# Antibody Fv substitutions against a Nannocystis MerR family transcriptional regulator

The target was a MerR family transcriptional regulator from Nannocystis, possibly a single domain of it.

Target sequence: MSFPLTTEELAKMANLTVPTIREWRRLGLFVGIKTTKKGGSGGVRILWAASAADRVAEIVKLKGEGWGTDALREKFAAEARAWQNG

Starting Fv, numbered sequentially along each chain: VH: EVQLVQSGAEVKKPGSSVKVSCKASGGTFRNLVISWVRQAPGQGLEWMGVIFIKVDLTNYAQKFQGRVTITADESTSTAYMELSSLRSEDTAVYYCARGRRLFLSFDSWGQGTLVTVSS VL: NFMLTQPHSVSESPGKTVTISCTRSSGSIGSSFVQWYQQRPGSAPTTVIYEDKKRPSGVPDRFSGSIDSSSNSASLTISGLKTEDEADYYCQSSSGGIKNVVFGGGTKLTVL

Predicted complex (target, then binder):
Amino acid sequence: MSFPLTTEELAKMANLTVPTIREWRRLGLFVGIKTTKKGGSGGVRILWAASAADRVAEIVKLKGEGWGTDALREKFAAEARAWQNG
Amino acid sequence: EVQLVQSGAEVKKPGSSVKVSCKASGGTFRNLVISWVRQAPGQGLEWMGVIFIKVDLTNYAQKFQGRVTITADESTSTAYMELSSLRSEDTAVYYCARGRRLFLSFDSWGQGTLVTVSS
Amino acid sequence: NFMLTQPHSVSESPGKTVTISCTRSSGSIGSSFVQWYQQRPGSAPTTVIYEDKKRPSGVPDRFSGSIDSSSNSASLTISGLKTEDEADYYCQSSSGGIKNVVFGGGTKLTVL
Repeated sequence: MSFPLTTEELAKMANLTVPTIREWRRLGLFVGIKTTKKGGSGGVRILWAASAADRVAEIVKLKGEGWGTDALREKFAAEARAWQNG
Repeated sequence: EVQLVQSGAEVKKPGSSVKVSCKASGGTFRNLVISWVRQAPGQGLEWMGVIFIKVDLTNYAQKFQGRVTITADESTSTAYMELSSLRSEDTAVYYCARGRRLFLSFDSWGQGTLVTVSS
Repeated sequence: NFMLTQPHSVSESPGKTVTISCTRSSGSIGSSFVQWYQQRPGSAPTTVIYEDKKRPSGVPDRFSGSIDSSSNSASLTISGLKTEDEADYYCQSSSGGIKNVVFGGGTKLTVL
């Protein structure tokens, strides 16, 4: 499993801000998306699996269709459970 | 408007490699998202992989993992797809296509490059 | 991973309406945008519908796209059929374009 994206890069690919990505992570919208932490002299940074870009695209689409945060969180949590059990 | 112009047709032997070029014009090359899609004679479209040039991120369809390499050269505004260990089943027209914002649709296509793999 | 299933062929007379279906095998059709491409023989594909139902500039409004959650499918509808509409049509969806882009098998439209 590779983790090719910083939060800055993910935001740039999606034409979003870093605070937006961080807020969505805090709200549970990245459940099931793998991340890792890279420590160093500059502190801890989050690195994202490439599938994070796919999740961002889906969040943008569904929010544009009027989905609220709680509905999105439940959708993604249910999908993560299904893939774990399949 | 982004325009994509591909390299010419190639004839290759089994076991060799092919590298197809895709020169982009009209737009900022670094901001492009370029996919490669192939089509065997009489068959449907098959996605091979993508490059996000701005972040130098590639991702490949599992079927081609280990055989395909997608690259970009910003100095020439050209993307490349290299497919190795060619077999007769790789005979197809190979297209480059530009992905729209959020990587969801292909809104510009190259003219296609026929690659024929025969002994 | 999922598949998109289209009918192999459809035919209809000029002036009539045809609908081409695109059924998703697993996961919701609404979780990602669906595109439709037209491909005439010997030519590269061109986009006729993107983001489920939007038309690019230059595509006539007799082309429309729709999503049906109950059958987990998308549809391309072409009204006022013209002989120039005879082509292969492909639906396409992805989980964002980075992980796996899926095309339907294609539908040959014949205008009789």

All structures, and every gain, loss or lack of change described here, were computed rather than measured.

## Round 1: VL Ser95Gly, Ile98Thr and Lys99Phe

VL Ser95Gly, Ile98Thr and Lys99Phe, all in CDR-L3, were together predicted to strengthen binding greatly, and became the running best. VL Lys99 had contacted only target Asp54, whereas phenylalanine also reached Met13 and Ala53. VL Thr98 gave up isoleucine's contacts with target Ala50 and Ala53, but both positions kept their backbone hydrogen bonds to Asp54, which VL position 95 still only grazed. Elsewhere, VH Val55 met target Lys12 and VL Ser31 met target Glu58. Covering a nonpolar patch with an aromatic ring plausibly helped, although no substitution was tested alone.

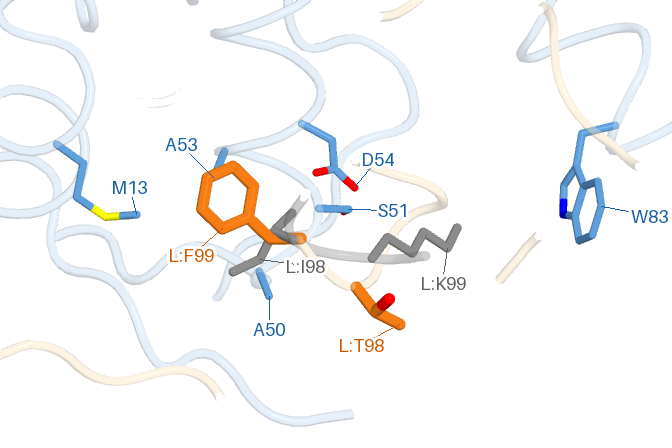
VL Lys99Phe and Ile98Thr near target Met13, Ala50, Ala53 and Asp54, with old side chains gray, new ones orange and target residues blue. Here and below, any dashes link polar atoms that lie close in one sampled model; the discussion ignores those that don't recur across predictions.

## Round 2: VL Ser31Asp and Phe33Leu

With VL Ser31Asp and Phe33Leu, the modelled interaction became much weaker. These CDR-L1 positions had rested against target Glu58 and Lys61, respectively, and the variant could not be placed reliably. Aspartate may have repelled the glutamate, while leucine offered the lysine no aromatic face.

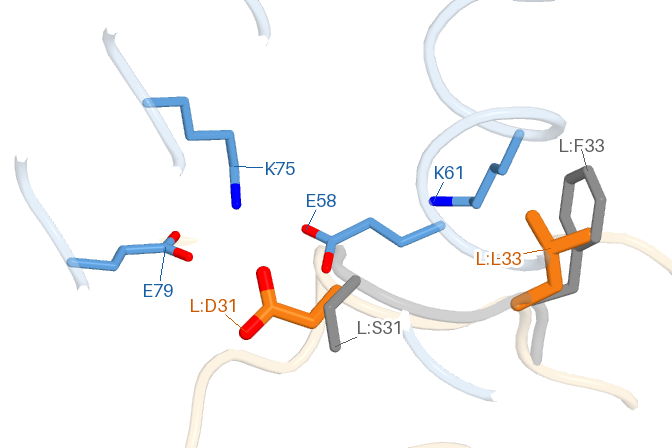
VL Ser31Asp and Phe33Leu, overlaid on the earlier pose, near target Glu58 and Lys61.

## Round 3: VH Val55Asp

VH Val55Asp, in CDR-H2, scored far below the running best. Like valine, aspartate lay against target Lys12, but no salt bridge appeared. The pose shifted, separating VH Phe52 and Leu102 from target Met13, and VH Leu57 from target Leu5. A charge beside this hydrophobic cluster seemed poorly tolerated.

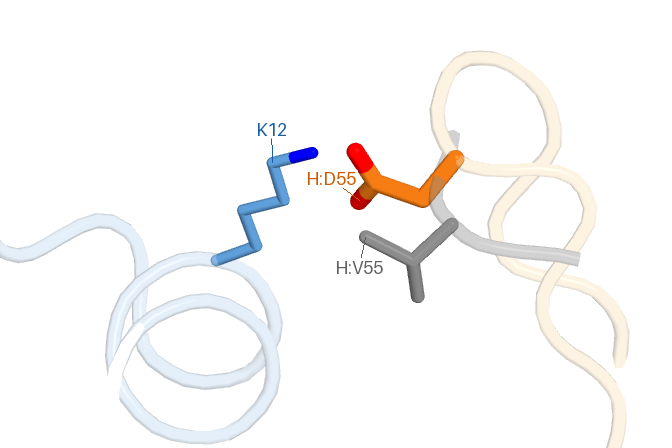
VH Val55Asp beside target Lys12.

## Round 4: VH Arg101Trp, VL Asp52Leu and Gly95Ser

Combining VH Arg101Trp with VL Asp52Leu and Gly95Ser was predicted to weaken binding sharply. No dependable pose emerged. VH Arg101 and VL Gly95 had only brushed the target, but VL Asp52 in CDR-L2 had formed a salt bridge with target Lys61. Leucine could not replace that pairing, though added bulk at the other sites may also have mattered.

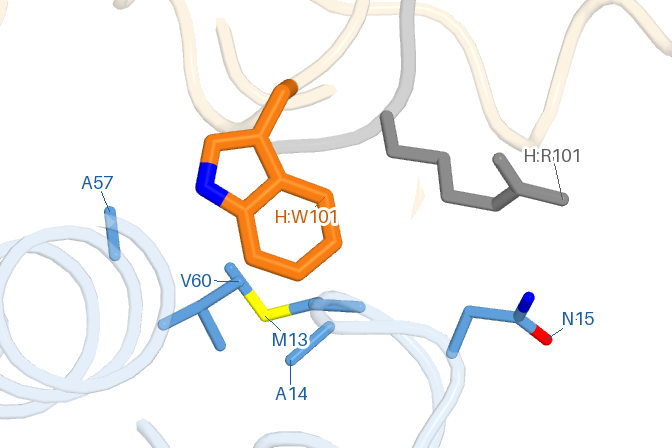
VH Arg101Trp near target Met13, Ala14 and Asn15.

## Round 5: VH Phe103Val and VL Gly95Tyr

The variant with VH Phe103Val and VL Gly95Tyr was far inferior by the score, and its placement was uncertain. VH Phe103 in CDR-H3 had touched target Val60. The shorter valine may have fallen out of reach, or tyrosine may have crowded CDR-L3 near target Asp54.

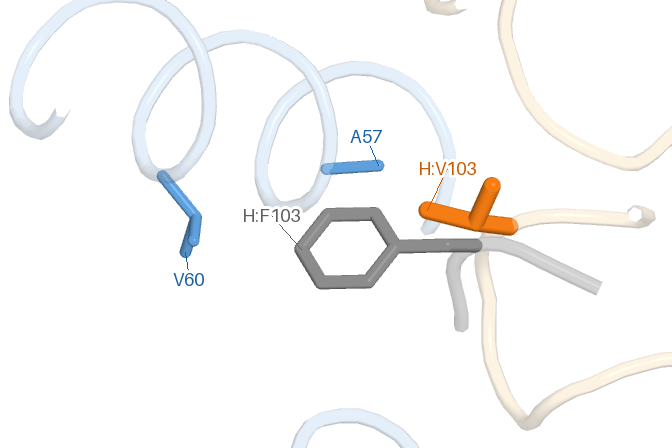
VH Phe103Val near target Ala57 and Val60.

## Round 6: VH Phe52Gln and VL Gly96Ala

VH Phe52Gln and VL Gly96Ala greatly weakened the modelled interaction, leaving no trustworthy pose. VH Phe52 had lain against target Met13, whose nonpolar, sulfur-containing side chain generally suits an aromatic ring better than an amide. Alanine might also have constrained CDR-L3 beside target Asp54.

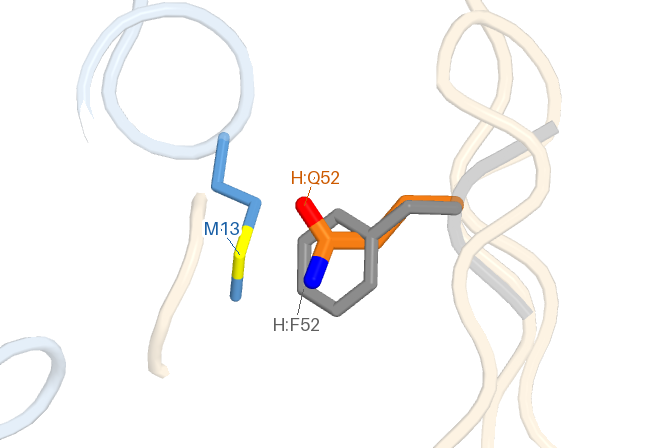
VH Phe52Gln, overlaid on the earlier pose, beside target Met13.

## Round 7: VH Leu57Ile, VL Gly30Asn and Thr98Arg

VH Leu57Ile with VL Gly30Asn and Thr98Arg scored below the running best. VH position 57 stayed against target Leu5 and exchanged Met13 for Glu9. VL positions 30 and 98 kept their backbone hydrogen bonds to target Lys61 and Asp54, respectively. These modest differences did not identify the cause.

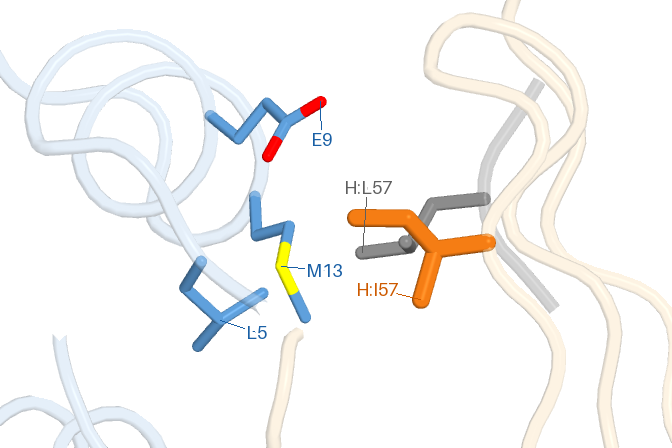
VH Leu57Ile near target Leu5, Glu9 and Met13.

## Round 8: VH Phe52Tyr, Leu102Phe and VL Gly97Gln

Predicted binding was much weaker with VH Phe52Tyr, VH Leu102Phe and VL Gly97Gln, and no pose was reliable. VH Leu102 had nestled among target Met13, Ala14, Ala53, Val56 and Ala57. VH Phe52 had also touched target Met13, while VL Gly97 made a backbone hydrogen bond to target Asp54. Every replacement was larger, suggesting crowding.

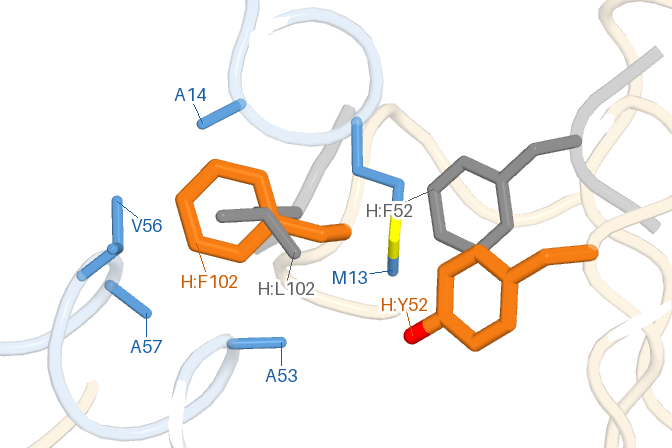
VH Leu102Phe and Phe52Tyr near target Met13, Ala14, Ala53, Val56 and Ala57.

## Round 9: VH Leu57Ile and Phe103Leu

VH Leu57Ile and Phe103Leu scored above the running best and were carried forward. VH Ile57 retained target Leu5 and Met13 while adding Glu9, and VH position 103 moved from target Val60 to Ala57. New backbone hydrogen bonds joined VH Thr58 to target Ser2 and VL Ser32 to target Lys61, and VH Asn59 met target Phe3.

Reshaping these side chains while keeping them hydrophobic may have let the Fv settle more closely. Because VH Leu57Ile also appeared in round 7, the accompanying substitutions evidently mattered.

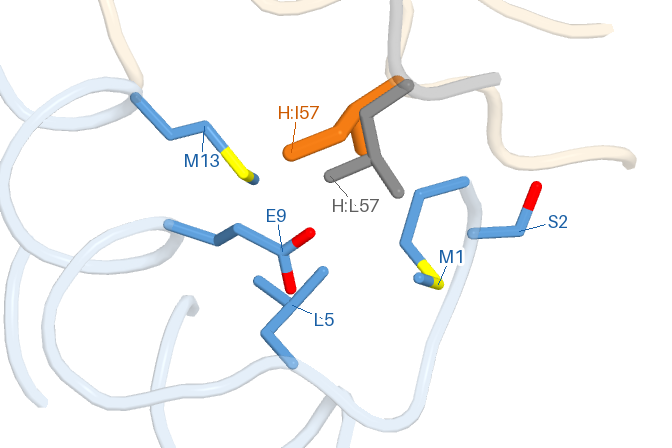
VH Leu57Ile near target Ser2, Leu5, Glu9 and Met13.

## Round 10: VL Ser31His

VL Ser31His alone was predicted to weaken binding greatly. Serine had touched target Glu58, whereas histidine hydrogen-bonded to target Glu58 and Lys75 and also reached Leu62. The added contacts did not explain the loss, though the position may favor a small residue.

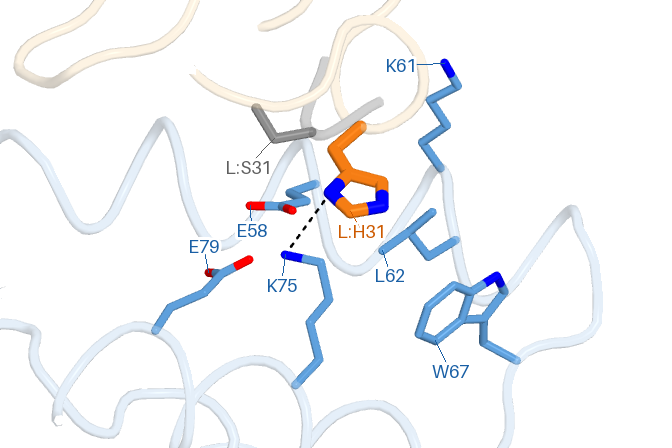
VL Ser31His near target Glu58, Leu62 and Lys75.

## Round 11: VL Gly95Leu and Gly96Ala

VL Gly95Leu and Gly96Ala scored far below the running best and left the binding geometry unresolved. Both glycines had only skimmed target Asp54. Their value may have lain in allowing a tight loop shape that presented the neighboring backbone to that aspartate.

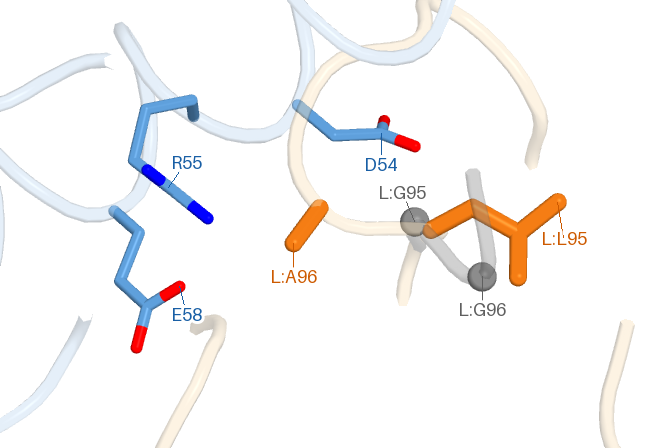
VL Gly95Leu and Gly96Ala, overlaid on the earlier pose, near target Asp54, Arg55 and Glu58.

## Round 12: VL Ser31His and Phe33Asp

Pairing VL Ser31His with Phe33Asp made the modelled interaction far weaker, with no credible pose. The original residues had contacted target Glu58 and Lys61. Aspartate could in principle pair with that lysine, but it did not rescue the histidine, already unfavorable alone.

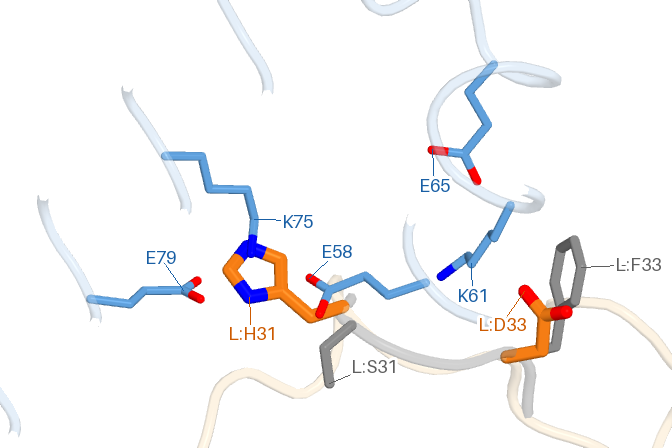
VL Ser31His and Phe33Asp, overlaid on the earlier pose, near target Glu58, Lys61 and Glu65.

## Round 13: VL Ser31Thr, Gly96Ser and Phe99Ile

By the score, VL Ser31Thr, Gly96Ser and Phe99Ile were together far inferior, and the complex was poorly defined. VL Phe99 had spanned target Phe3, Met13, Ala50, Ala53 and Asp54, a surface isoleucine probably covered less fully. The other substitutions added bulk near target Glu58 and Asp54.

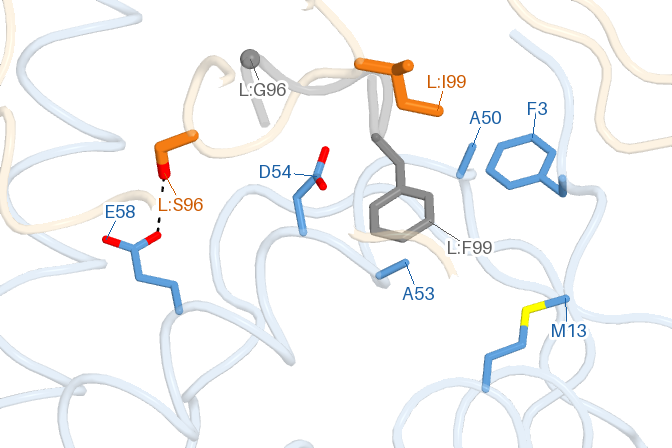
VL Phe99Ile and Gly96Ser near target Phe3, Met13, Ala53 and Asp54.

## Round 14: VH Leu103Ile, VL Phe33Arg and Phe99Leu

VH Leu103Ile with VL Phe33Arg and Phe99Leu was predicted to weaken binding severely. Without a reliable pose, several explanations remained: a positive charge beside target Lys61, loss of the ring near target Phe3 and Met13, or altered branching against target Ala57.

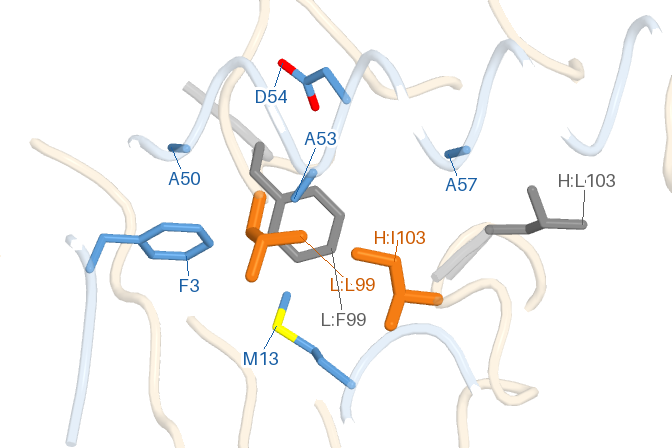
VL Phe99Leu and VH Leu103Ile, overlaid on the earlier pose, near target Phe3, Met13 and Ala57.

## Round 15: VL Phe33Glu and Phe99Val

The modelled interaction was much weaker after VL Phe33Glu and Phe99Val, and the Fv had no convincing placement. Glutamate's potential attraction to target Lys61 apparently could not offset removing the rings that had covered that lysine and the patch around target Met13.

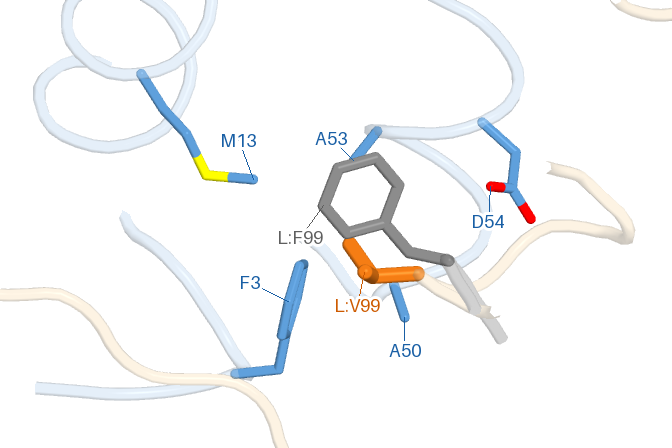
VL Phe99Val, overlaid on the earlier pose, near target Phe3, Met13 and Ala53.

## Round 16: VH Phe52Tyr, VL Gly97Leu and Thr98Tyr

VH Phe52Tyr with VL Gly97Leu and Thr98Tyr scored far below the running best, and the new contacts were uncertain. VL Gly97 and Thr98 had made backbone hydrogen bonds to target Asp54, with the glycine also bonding to target Ser51. Larger side chains may have distorted this turn, or the added hydroxyl at VH position 52 may have suited target Met13 poorly.

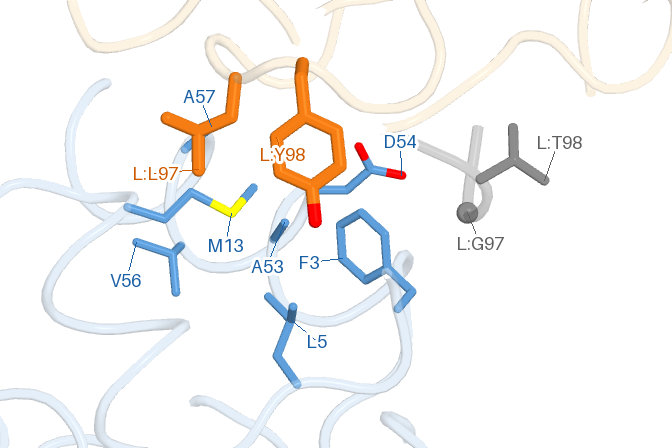
VL Thr98Tyr and Gly97Leu, overlaid on the earlier pose, with target Phe3, Met13, Ala53 and Asp54.

## Round 17: VH Arg101Gly

VH Arg101Gly was predicted to strengthen binding and was kept. Arginine and glycine both only grazed target Asn15, so the contacts did not explain the gain. Removing a long, charged side chain may have eased the fit of CDR-H3.

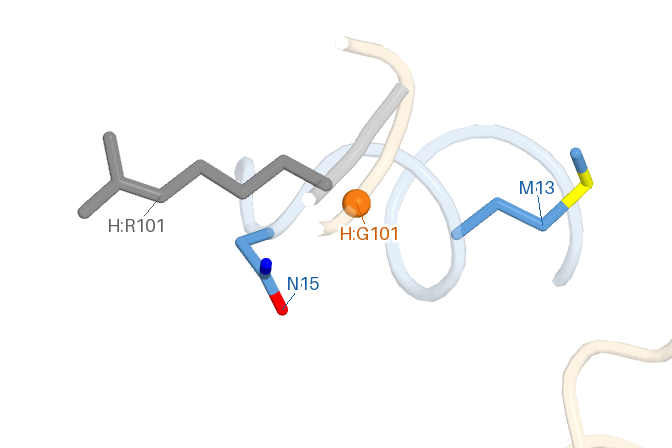
VH Arg101Gly near target Met13 and Asn15.

## The combined substitutions

The best design overall came from round 17 and scored far above the start, with a confidently predicted interface. It carried VH Leu57Ile, Arg101Gly and Phe103Leu, plus VL Ser95Gly, Ile98Thr and Lys99Phe.

Final Fv: VH: EVQLVQSGAEVKKPGSSVKVSCKASGGTFRNLVISWVRQAPGQGLEWMGVIFIKVDITNYAQKFQGRVTITADESTSTAYMELSSLRSEDTAVYYCARGRGLLLSFDSWGQGTLVTVSS VL: NFMLTQPHSVSESPGKTVTISCTRSSGSIGSSFVQWYQQRPGSAPTTVIYEDKKRPSGVPDRFSGSIDSSSNSASLTISGLKTEDEADYYCQSSGGGTFNVVFGGGTKLTVL

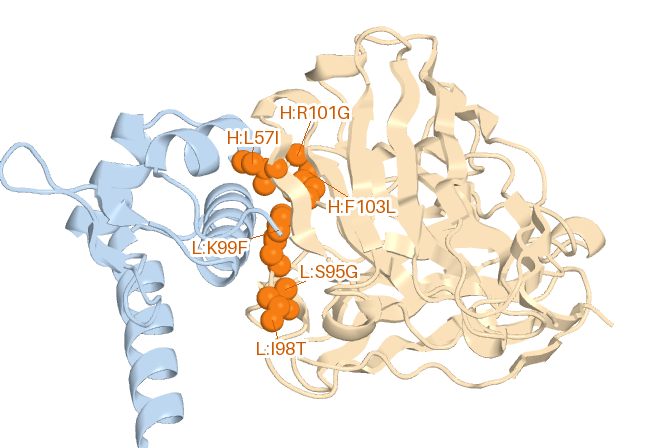
The final complex, with the target pale blue, the Fv pale orange and side chains that differ from the start as orange spheres.

The predictions favored hydrophobic cover for target Met13 and its surroundings: phenylalanine at VL 99 and VH 52, leucine at VH 102, and aliphatic residues at VH 55, 57 and 103. They also favored a glycine-rich CDR-L3, with VL 97 to 99 offering backbone hydrogen bonds to target Asp54. Target Lys61 was held by the ring of VL Phe33, the charge of VL Asp52 and backbone hydrogen bonds from VL Gly30 and Ser32.

Single substitutions gave the clearest guidance, favoring glycine over arginine at VH 101 and disfavoring aspartate at VH 55 and histidine at VL 31. Less directly, the predictions for combined substitutions argued against enlarging VL Gly95 to Gly97, removing the salt bridge, or replacing the phenylalanines at VH 52, VL 33 and VL 99.